# Mutating an antibody Fv against a Bradyrhizobium DUF6894 protein

The target is a DUF6894 domain-containing protein from Bradyrhizobium, possibly just one domain of it.

Target sequence: MPKYFFDHHSNTSIEIDDDGIDLPDVDAARRLALEALGQSVLDGAPRSLMGRLAIEVRDPHGPILRASATVVLEEL

Starting Fv: VH: QVQLVQSGAEVKKPGSSVKVSCKASGYTYTNLYINWVRQAPGQGLEWMGEIDIEDGYTYYNEKFKAKATITADKSTSTAYMELSSLRSEDTAVYYCARIPRLNIGLKDYWGQGTTVTVSS VL: DIQMTQSPSSLSASVGDRVTITCRASQDIRSSLNWYQQKPGKAPKLLIYYASLLQSGVPSRFSGSGSGTDFTFTISSLQPEDIATYFCQQSSSGPFTFGGGTKVEIK

The predicted pose of the binder on its target:
Amino acid sequence: MPKYFFDHHSNTSIEIDDDGIDLPDVDAARRLALEALGQSVLDGAPRSLMGRLAIEVRDPHGPILRASATVVLEEL
Amino acid sequence: QVQLVQSGAEVKKPGSSVKVSCKASGYTYTNLYINWVRQAPGQGLEWMGEIDIEDGYTYYNEKFKAKATITADKSTSTAYMELSSLRSEDTAVYYCARIPRLNIGLKDYWGQGTTVTVSS
Amino acid sequence: DIQMTQSPSSLSASVGDRVTITCRASQDIRSSLNWYQQKPGKAPKLLIYYASLLQSGVPSRFSGSGSGTDFTFTISSLQPEDIATYFCQQSSSGPFTFGGGTKVEIK
């Protein structure tokens, strides 16, 4: 199975995936990247963390996709 | 490459306090939460709380909020947990850990554990 | 707080047997569930994260499945070195609670 690497980006940090995970194809990597992004948003909710979050997926040849979100809370 | 090294075993009298340390090394990331996990003799694991070493944000299991104080020193990459008003039921192994939530490709890292024994 | 009910509390099986352990969460945690192995005198070790993803270096005889509230951990062919206590842990929202553990022994 192909190996994919998931780097986690936020306003204040980047966490590089040095180990990777074997997945059947890029569609599996895409779905997992979106799930990881959603979990990152949830992890920030108790702290009211705002700003940009991203999951950058690499294969052995380099970056192949990036899933991102921006969390904004507006007082009305 | 990440290592979590904890302070050594402690034997304490009831009513005293203890401060356990957890030094992270090989650490290439920021916003890494250090978790504290308790295991009483012959018992299961209990999640006590967490701290983000970068900014000191803490979150406690309410069960332990009156017992434990979790702090960190960013300059030394060290987390601390202080247990106050020790009682015999506080006898346990206390672990610090980096426990992933959905951090794909990131490994868990555990300290070796610190045994705290509270006896009269 | 999310309560994790793990069963059985202990089991005995023969080498080569299929072993199944379950966890039930008190509310929907989607796939935010970890499985750990702990051998006597050692810190826990993560085997499975996000309900079904195998941690690097973990043998393929270990697997996890489920979503929502009901989760299953499986050892497809029990080996002597798999004698340990196994714990689930929810990672959905704090406090990040553990199940009560399952002690696995060889008959």

Numbering runs sequentially along each chain. Binder residues are marked VH or VL, and unmarked residues belong to the target. Nothing here is measured: both the structures and the verdicts come from computation.

The site combines a helical face, from L32 to R47, with strand residues such as F6 and E15 and loop residues such as D19 and I21. In the starting design, CDR-H3 lies across all three, with VH L102 on the helix and VH I104 against F6 and L32. VH Y33, D52, D55 and Y57 surround R47, while VL Y50 and L53 cover L32.

Each mutant is compared with the template, the best design so far.

## VH: I to L at position 99, R to G at 101, L to I at 102

This mutant comes out far behind in the prediction. In the template, VH I99 has no lasting contact, VH R101 grazes D43, and VH L102 rests on E35, A36 and Q39. The mutant cannot be placed reliably on the target. Glycine may loosen CDR-H3, but the three mutations cannot be judged separately.

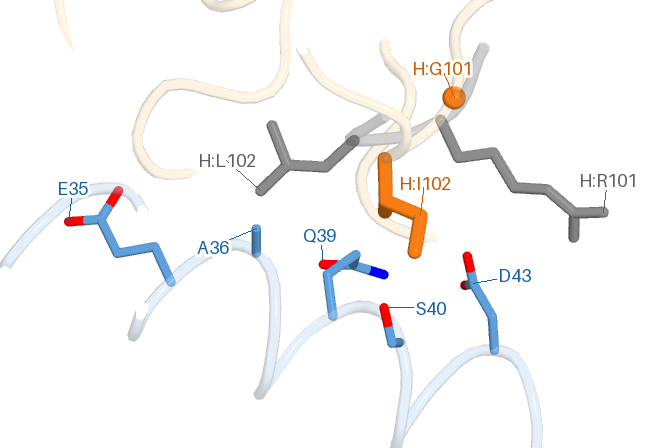
VH L to I at 102 and R to G at 101 near E35, A36, Q39 and D43, with old side chains gray, new ones orange and target residues blue. Throughout, dashed lines are the polar contacts of just the one model drawn; a bond that most other predictions lack is treated as absent in the text.

## VH: Y to Q at position 57; VL: Y to R at 50

Predicted affinity falls. VH Y57 lies against R47, and VL Y50 covers L32 and hydrogen-bonds to E35. Arginine might seem a natural partner for E35, yet no dependable binding mode emerges. Losing two broad aromatic surfaces is a plausible cause.

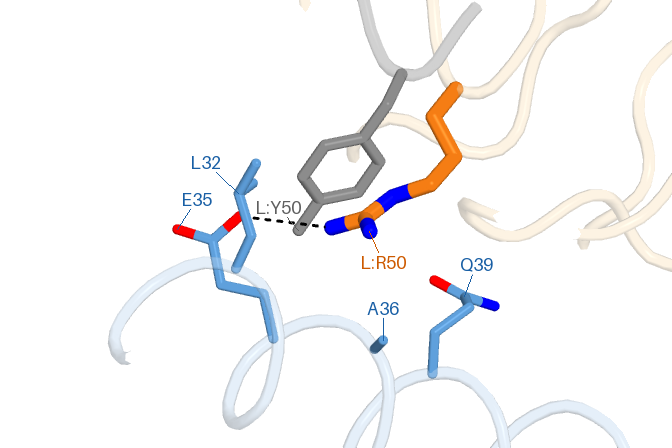
VL Y to R at 50, with L32, E35, A36 and Q39.

## VH: Y to S at position 29, Y to A at 57

These mutations are expected to hurt. VH S29 gives up the tyrosine's contact with I16, and VH A57 scarcely reaches R47. The Fv shifts, gaining salt bridges to D43 and D19 and a backbone hydrogen bond to H8, but losing the bridge from VH D55 to R47. The gains apparently do not repay the lost contacts.

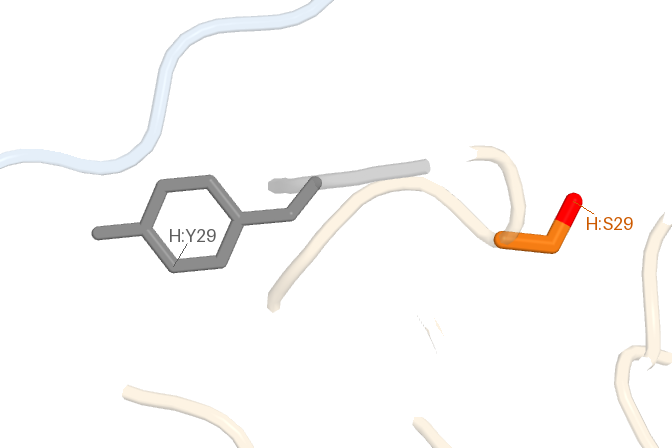
VH Y to S at 29, with the old binder laid onto the new pose and no target residue near enough to draw.

## VH: Y to F at position 29; VL: S to K at 31, S to N at 32, Y to W at 50

The mutant comes out ahead in the prediction and becomes the template. Where serine only brushed Q39, the longer amide of VL N32 forms a hydrogen bond, a plausible source of the gain. VL W50 lies on E35 and Q39, giving up L32 and the hydrogen bond to E35. VH F29 leaves I16 and skims E15, while VL K31, like the serine before it, has no stable contact.

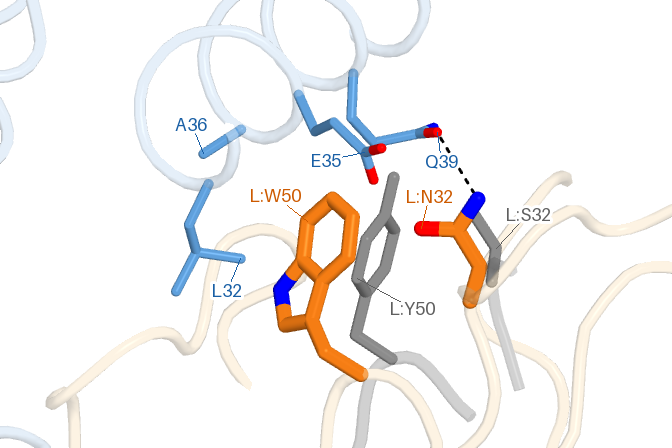
VL Y to W at 50 and S to N at 32, with L32, E35, A36 and Q39.

## VH: L to I at position 102; VL: W to Y at 50, P to V at 95

Predicted affinity rises, and all three mutations are carried forward. VH I102 keeps the leucine's contacts with A36 and Q39 and adds S40 and D43, suggesting that its branching fits the helix better. The restored VL Y50 trades Q39 for hydrophobic L32. VL position 95 stays off the target. Isoleucine at VH 102 also appeared in the first mutant, a reminder that one outcome cannot judge every mutation in a set.

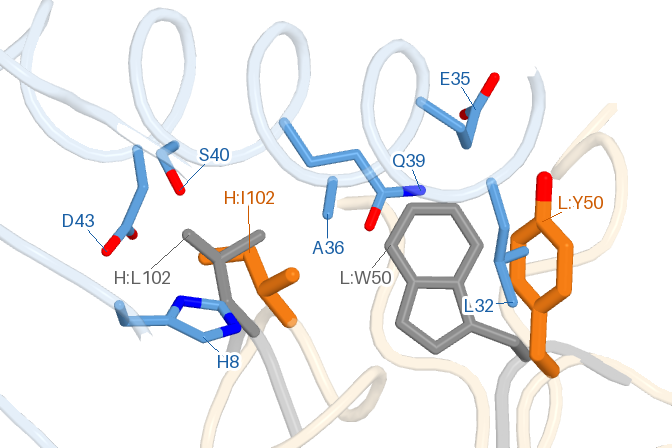
VH L to I at 102 and VL W to Y at 50, with L32, E35, A36, Q39, S40 and D43.

## VH: L to Y at position 106; VL: Y to K at 50

The prediction puts this pair far behind. VH L106 sits on H8 and E15, and VL Y50 on L32 and E35, but the mutant has no trustworthy placement. Tyrosine may be too bulky for the first spot, or lysine a poor cover for L32.

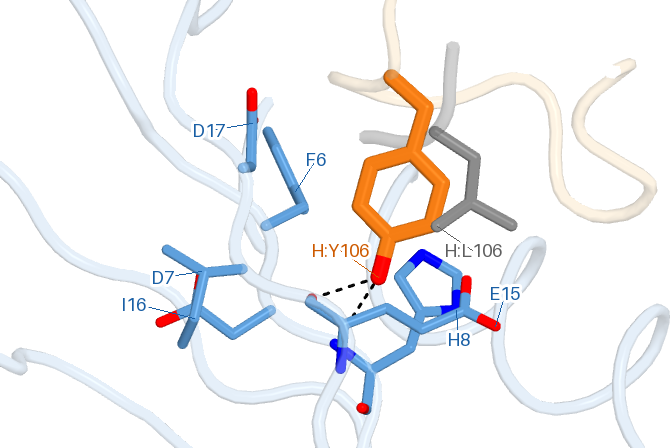
VH L to Y at 106, with F6, H8, E15 and D17.

## VH: I to L at position 104, G to Y at 105; VL: Y to S at 49

Predicted affinity drops sharply. VH I104 nestles among F6, L32 and A36, with a backbone hydrogen bond to H8, whereas leucine merely rests against H8. VH Y105 gains a hydrogen bond to E15, but the Fv moves and VH Y33 loses its bond to R47. In the framework, VL S49 hardly reaches I21, which tyrosine covered. A ring in place of glycine may push CDR-H3 out of its hydrophobic seat.

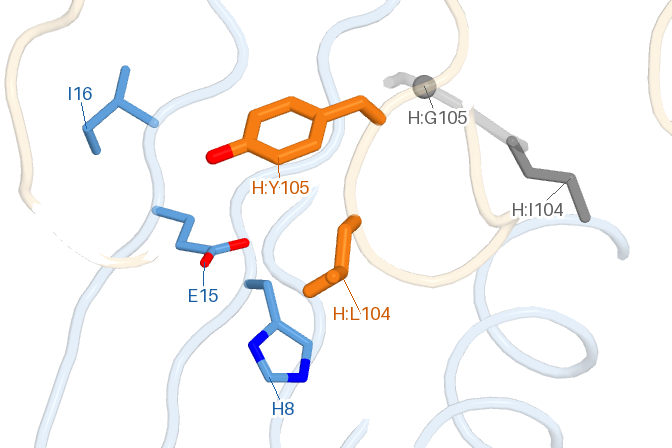
VH I to L at 104 and G to Y at 105, with the old binder laid onto the new pose beside H8, E15 and I16.

## VH: I to L at position 102, G to S at 105

Together these are expected to hurt badly. VH L102 no longer reaches S40 or D43. VH S105 presses on D17, where glycine only skimmed F6, H8, D17 and I21. The Fv shifts, and both VH I104's hydrogen bond and VH L106's contact with H8 disappear. Earlier templates tolerated leucine at VH 102, so crowding at VH 105 is a reasonable suspect.

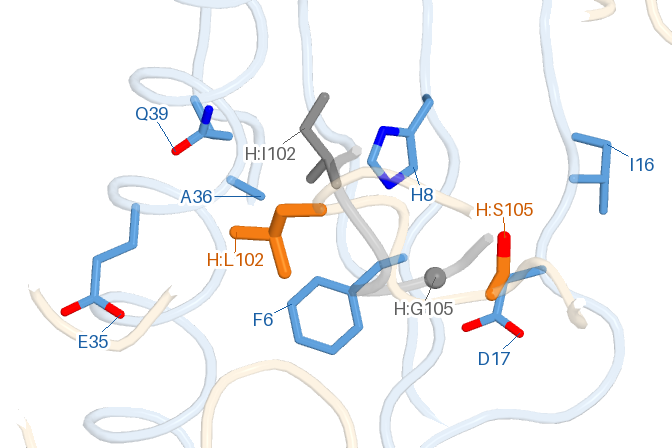
VH I to L at 102 and G to S at 105, with F6, H8, D17, A36 and Q39.

## VH: F to M at position 29; VL: R to V at 30, Y to W at 49

This mutant lands far behind in the prediction. VH M29 still lies on E15, and VL W49 still covers I21. The clear loss is the template's salt bridge from VL R30 to E35, which uncharged valine cannot form, though that may not explain so large a fall.

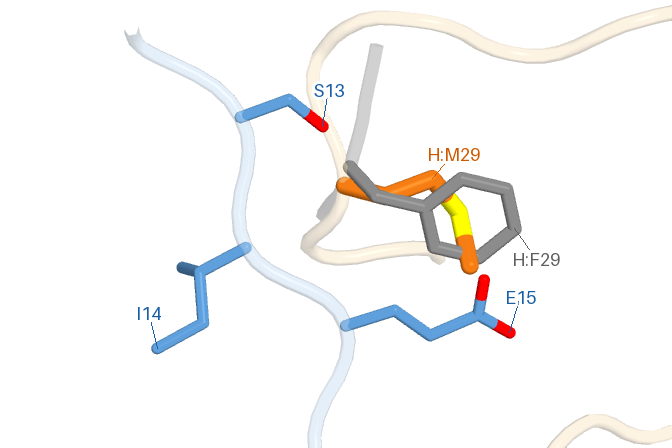
VH F to M at 29, with S13, I14 and E15.

## VH: R to K at position 101, I to V at 104, L to N at 106; VL: L to M at 53

A steep fall in affinity is predicted. VH K101 forms a salt bridge with D43, which arginine only rested against, and VH N106 leaves H8 and E15 to hydrogen-bond with the G20 backbone. However, the smaller VH V104 abandons F6, L32 and A36, VL M53 loosens its hold on I21 and L32, and the Fv shifts. New polar contacts again seem a poor exchange for hydrophobic packing.

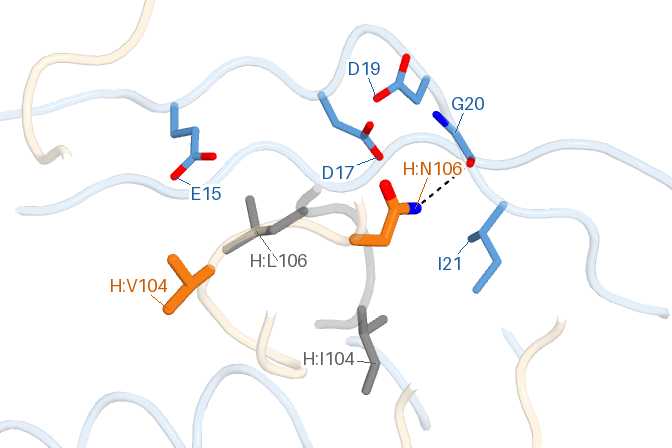
VH I to V at 104 and L to N at 106, with the old binder laid onto the new pose near E15, D17, G20 and I21.

## VH: R to K at position 98, G to S at 105, L to V at 106; VL: N to T at 32

The set is expected to hurt severely. VH K98 preserves the arginine's salt bridge to E15, and VH S105 adds a hydrogen bond to D17. But the shorter VH V106 only grazes H8 and E15, and VL T32 touches Q39 without hydrogen-bonding. Salt bridges to D19 and E35 also vanish, so the damage may have several sources.

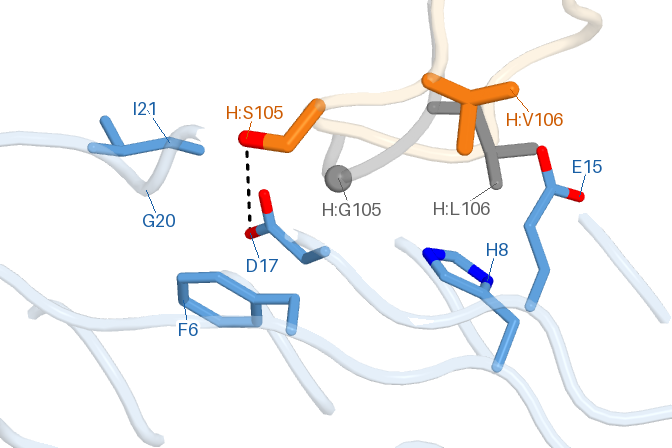
VH G to S at 105 and L to V at 106, with H8, E15, D17 and I21.

## VH: F to Y at position 29, L to M at 106

Predicted affinity is essentially unchanged, and the template stays. VH Y29 lies on E15 as phenylalanine does, and VH M106 matches leucine on H8 and E15. Similar size and reach appear to make these side chains interchangeable here.

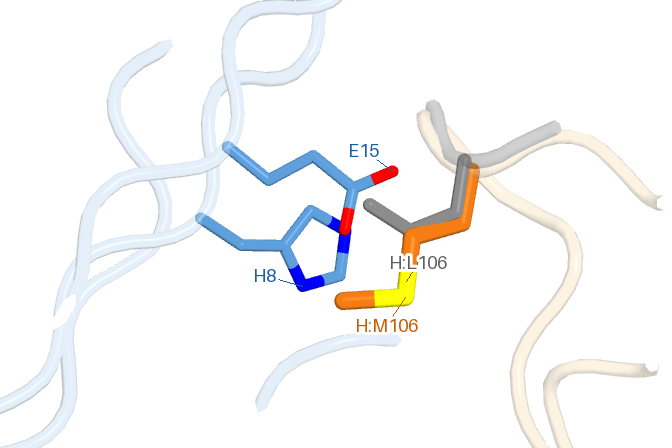
VH L to M at 106, with H8 and E15.

## VH: L to K at position 106; VL: L to F at 53

This pair is expected to help, and it becomes the template. VL F53 keeps I21 and L32 and extends to L23, covering more of a hydrophobic patch. VH K106 retains the contacts with H8 and E15. Its charge may suit the acidic surroundings, although no salt bridge appears. Either mutation could supply the gain.

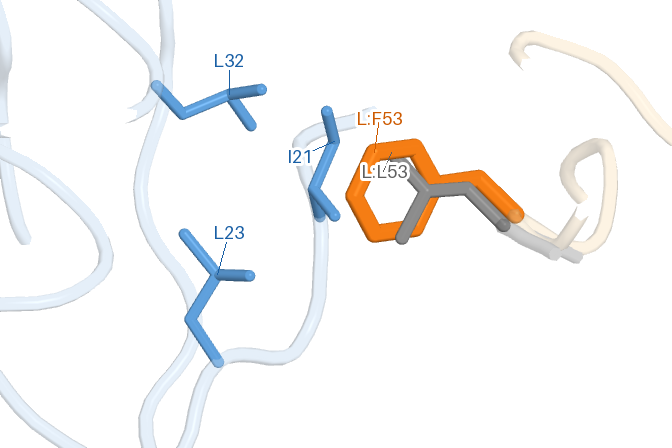
VL L to F at 53, with I21, L23 and L32.

## VH: Y to K at position 33, Y to I at 57

Predicted affinity falls a long way. VH Y33 hydrogen-bonds to R47, whereas lysine places a second positive charge beside it. VH I57 loses the contact that the tyrosine ring made with the same arginine. Repulsion and lost packing probably compound each other.

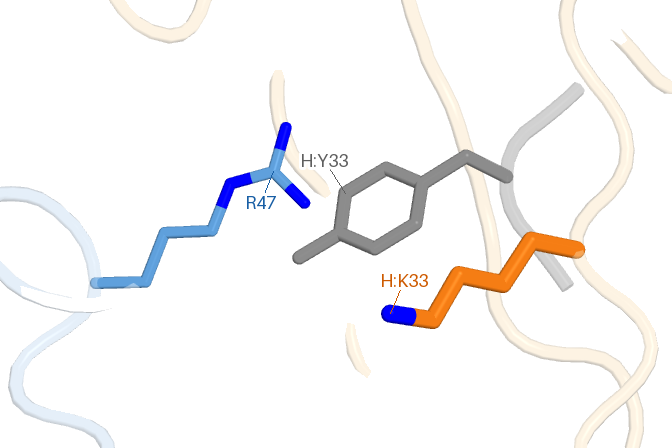
VH Y to K at 33, with R47.

## VH: Y to Q at position 57, K to Y at 106

The mutant trails far behind in the prediction. VH Q57 lets go of R47, and VH Y106 leaves H8, only brushing F6, E15 and D17. The Fv shifts and loses contacts with S13 and D43. Both mutations appeared in earlier setbacks with other partners, which casts suspicion on each without isolating either.

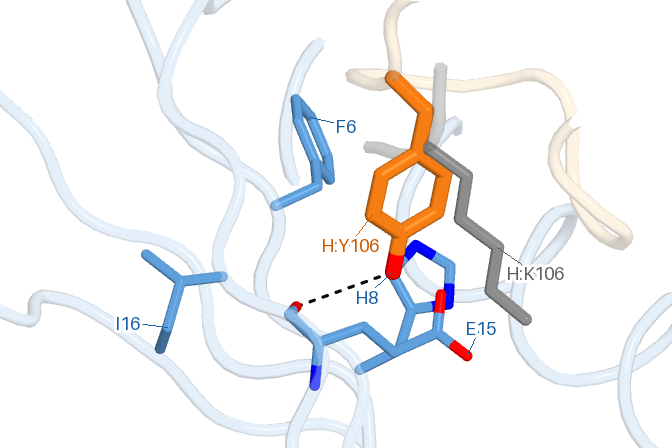
VH K to Y at 106, with F6, H8, E15 and I16.

## VH: R to M at position 98; VL: Y to M at 50

A large loss of affinity is predicted. VH M98 cannot replace the arginine's salt bridge to E15. VL M50 still covers L32 but lacks the hydroxyl that bonds to E35 in this template. Contacts with R47 and D43 are lost too. Hydrophobic bulk alone seems a poor match for the two glutamates.

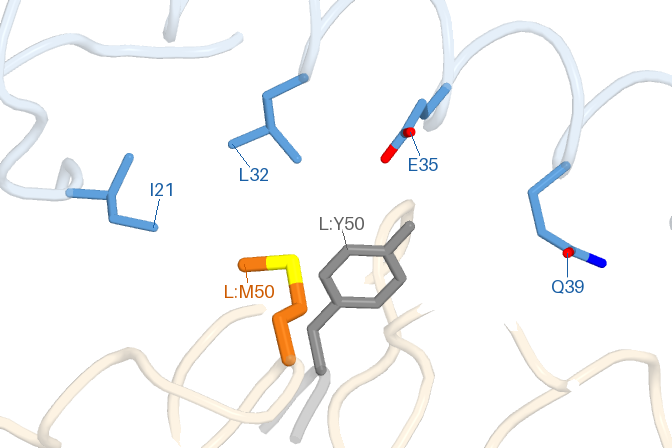
VL Y to M at 50, with I21, L32, E35 and Q39.

## The resulting design

The best design is the template that gained VH K106 and VL F53. It also carries VH F29 and I102 and VL K31, N32 and V95. It comes out far ahead of the start in the prediction, with a confidently modelled interface.

Final Fv: VH: QVQLVQSGAEVKKPGSSVKVSCKASGYTFTNLYINWVRQAPGQGLEWMGEIDIEDGYTYYNEKFKAKATITADKSTSTAYMELSSLRSEDTAVYYCARIPRINIGKKDYWGQGTTVTVSS VL: DIQMTQSPSSLSASVGDRVTITCRASQDIRKNLNWYQQKPGKAPKLLIYYASFLQSGVPSRFSGSGSGTDFTFTISSLQPEDIATYFCQQSSSGVFTFGGGTKVEIK

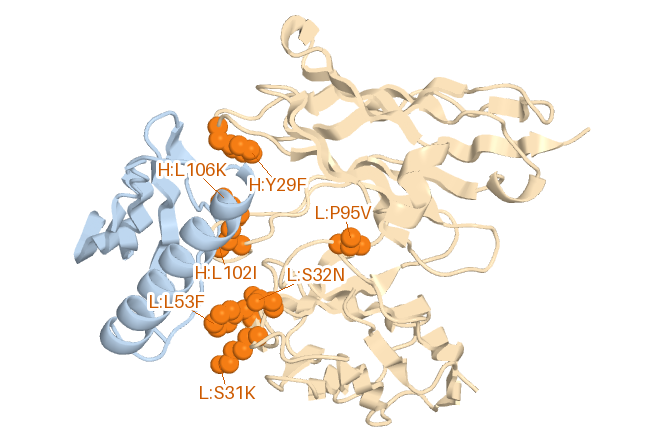
The whole complex, with the target pale blue, the binder pale orange and side chains that differ from the start as orange spheres.

## What the predictions favor

Because every mutant combines mutations, these preferences are inferences. At the center, the predictions favor close hydrophobic packing: VH I104 against F6, L32 and A36, VH I102 along the helix, and VL Y49, Y50 and F53 over the patch formed by I21, L23 and L32. Glycine at VH 105 seems to let CDR-H3 sit close, and VH 106 suits a fairly long, flexible side chain such as lysine, leucine or methionine.

Around this center, they favor complementary polar groups. VH D52 and D55 pair with R47, supported by VH Y33 and Y57. Positive residues at VH 98 and 107 meet E15 and D19, while VL N32 and Y50 hydrogen-bond to Q39 and E35.

The changes to avoid are adding a side chain at VH 105, reshaping VH I104, placing a ring or a short side chain at VH 106, and losing the aromatic ring at VH 57 or VL 50. The predictions also argue against a positive charge beside R47, and against removing the charges that face the target's acidic residues.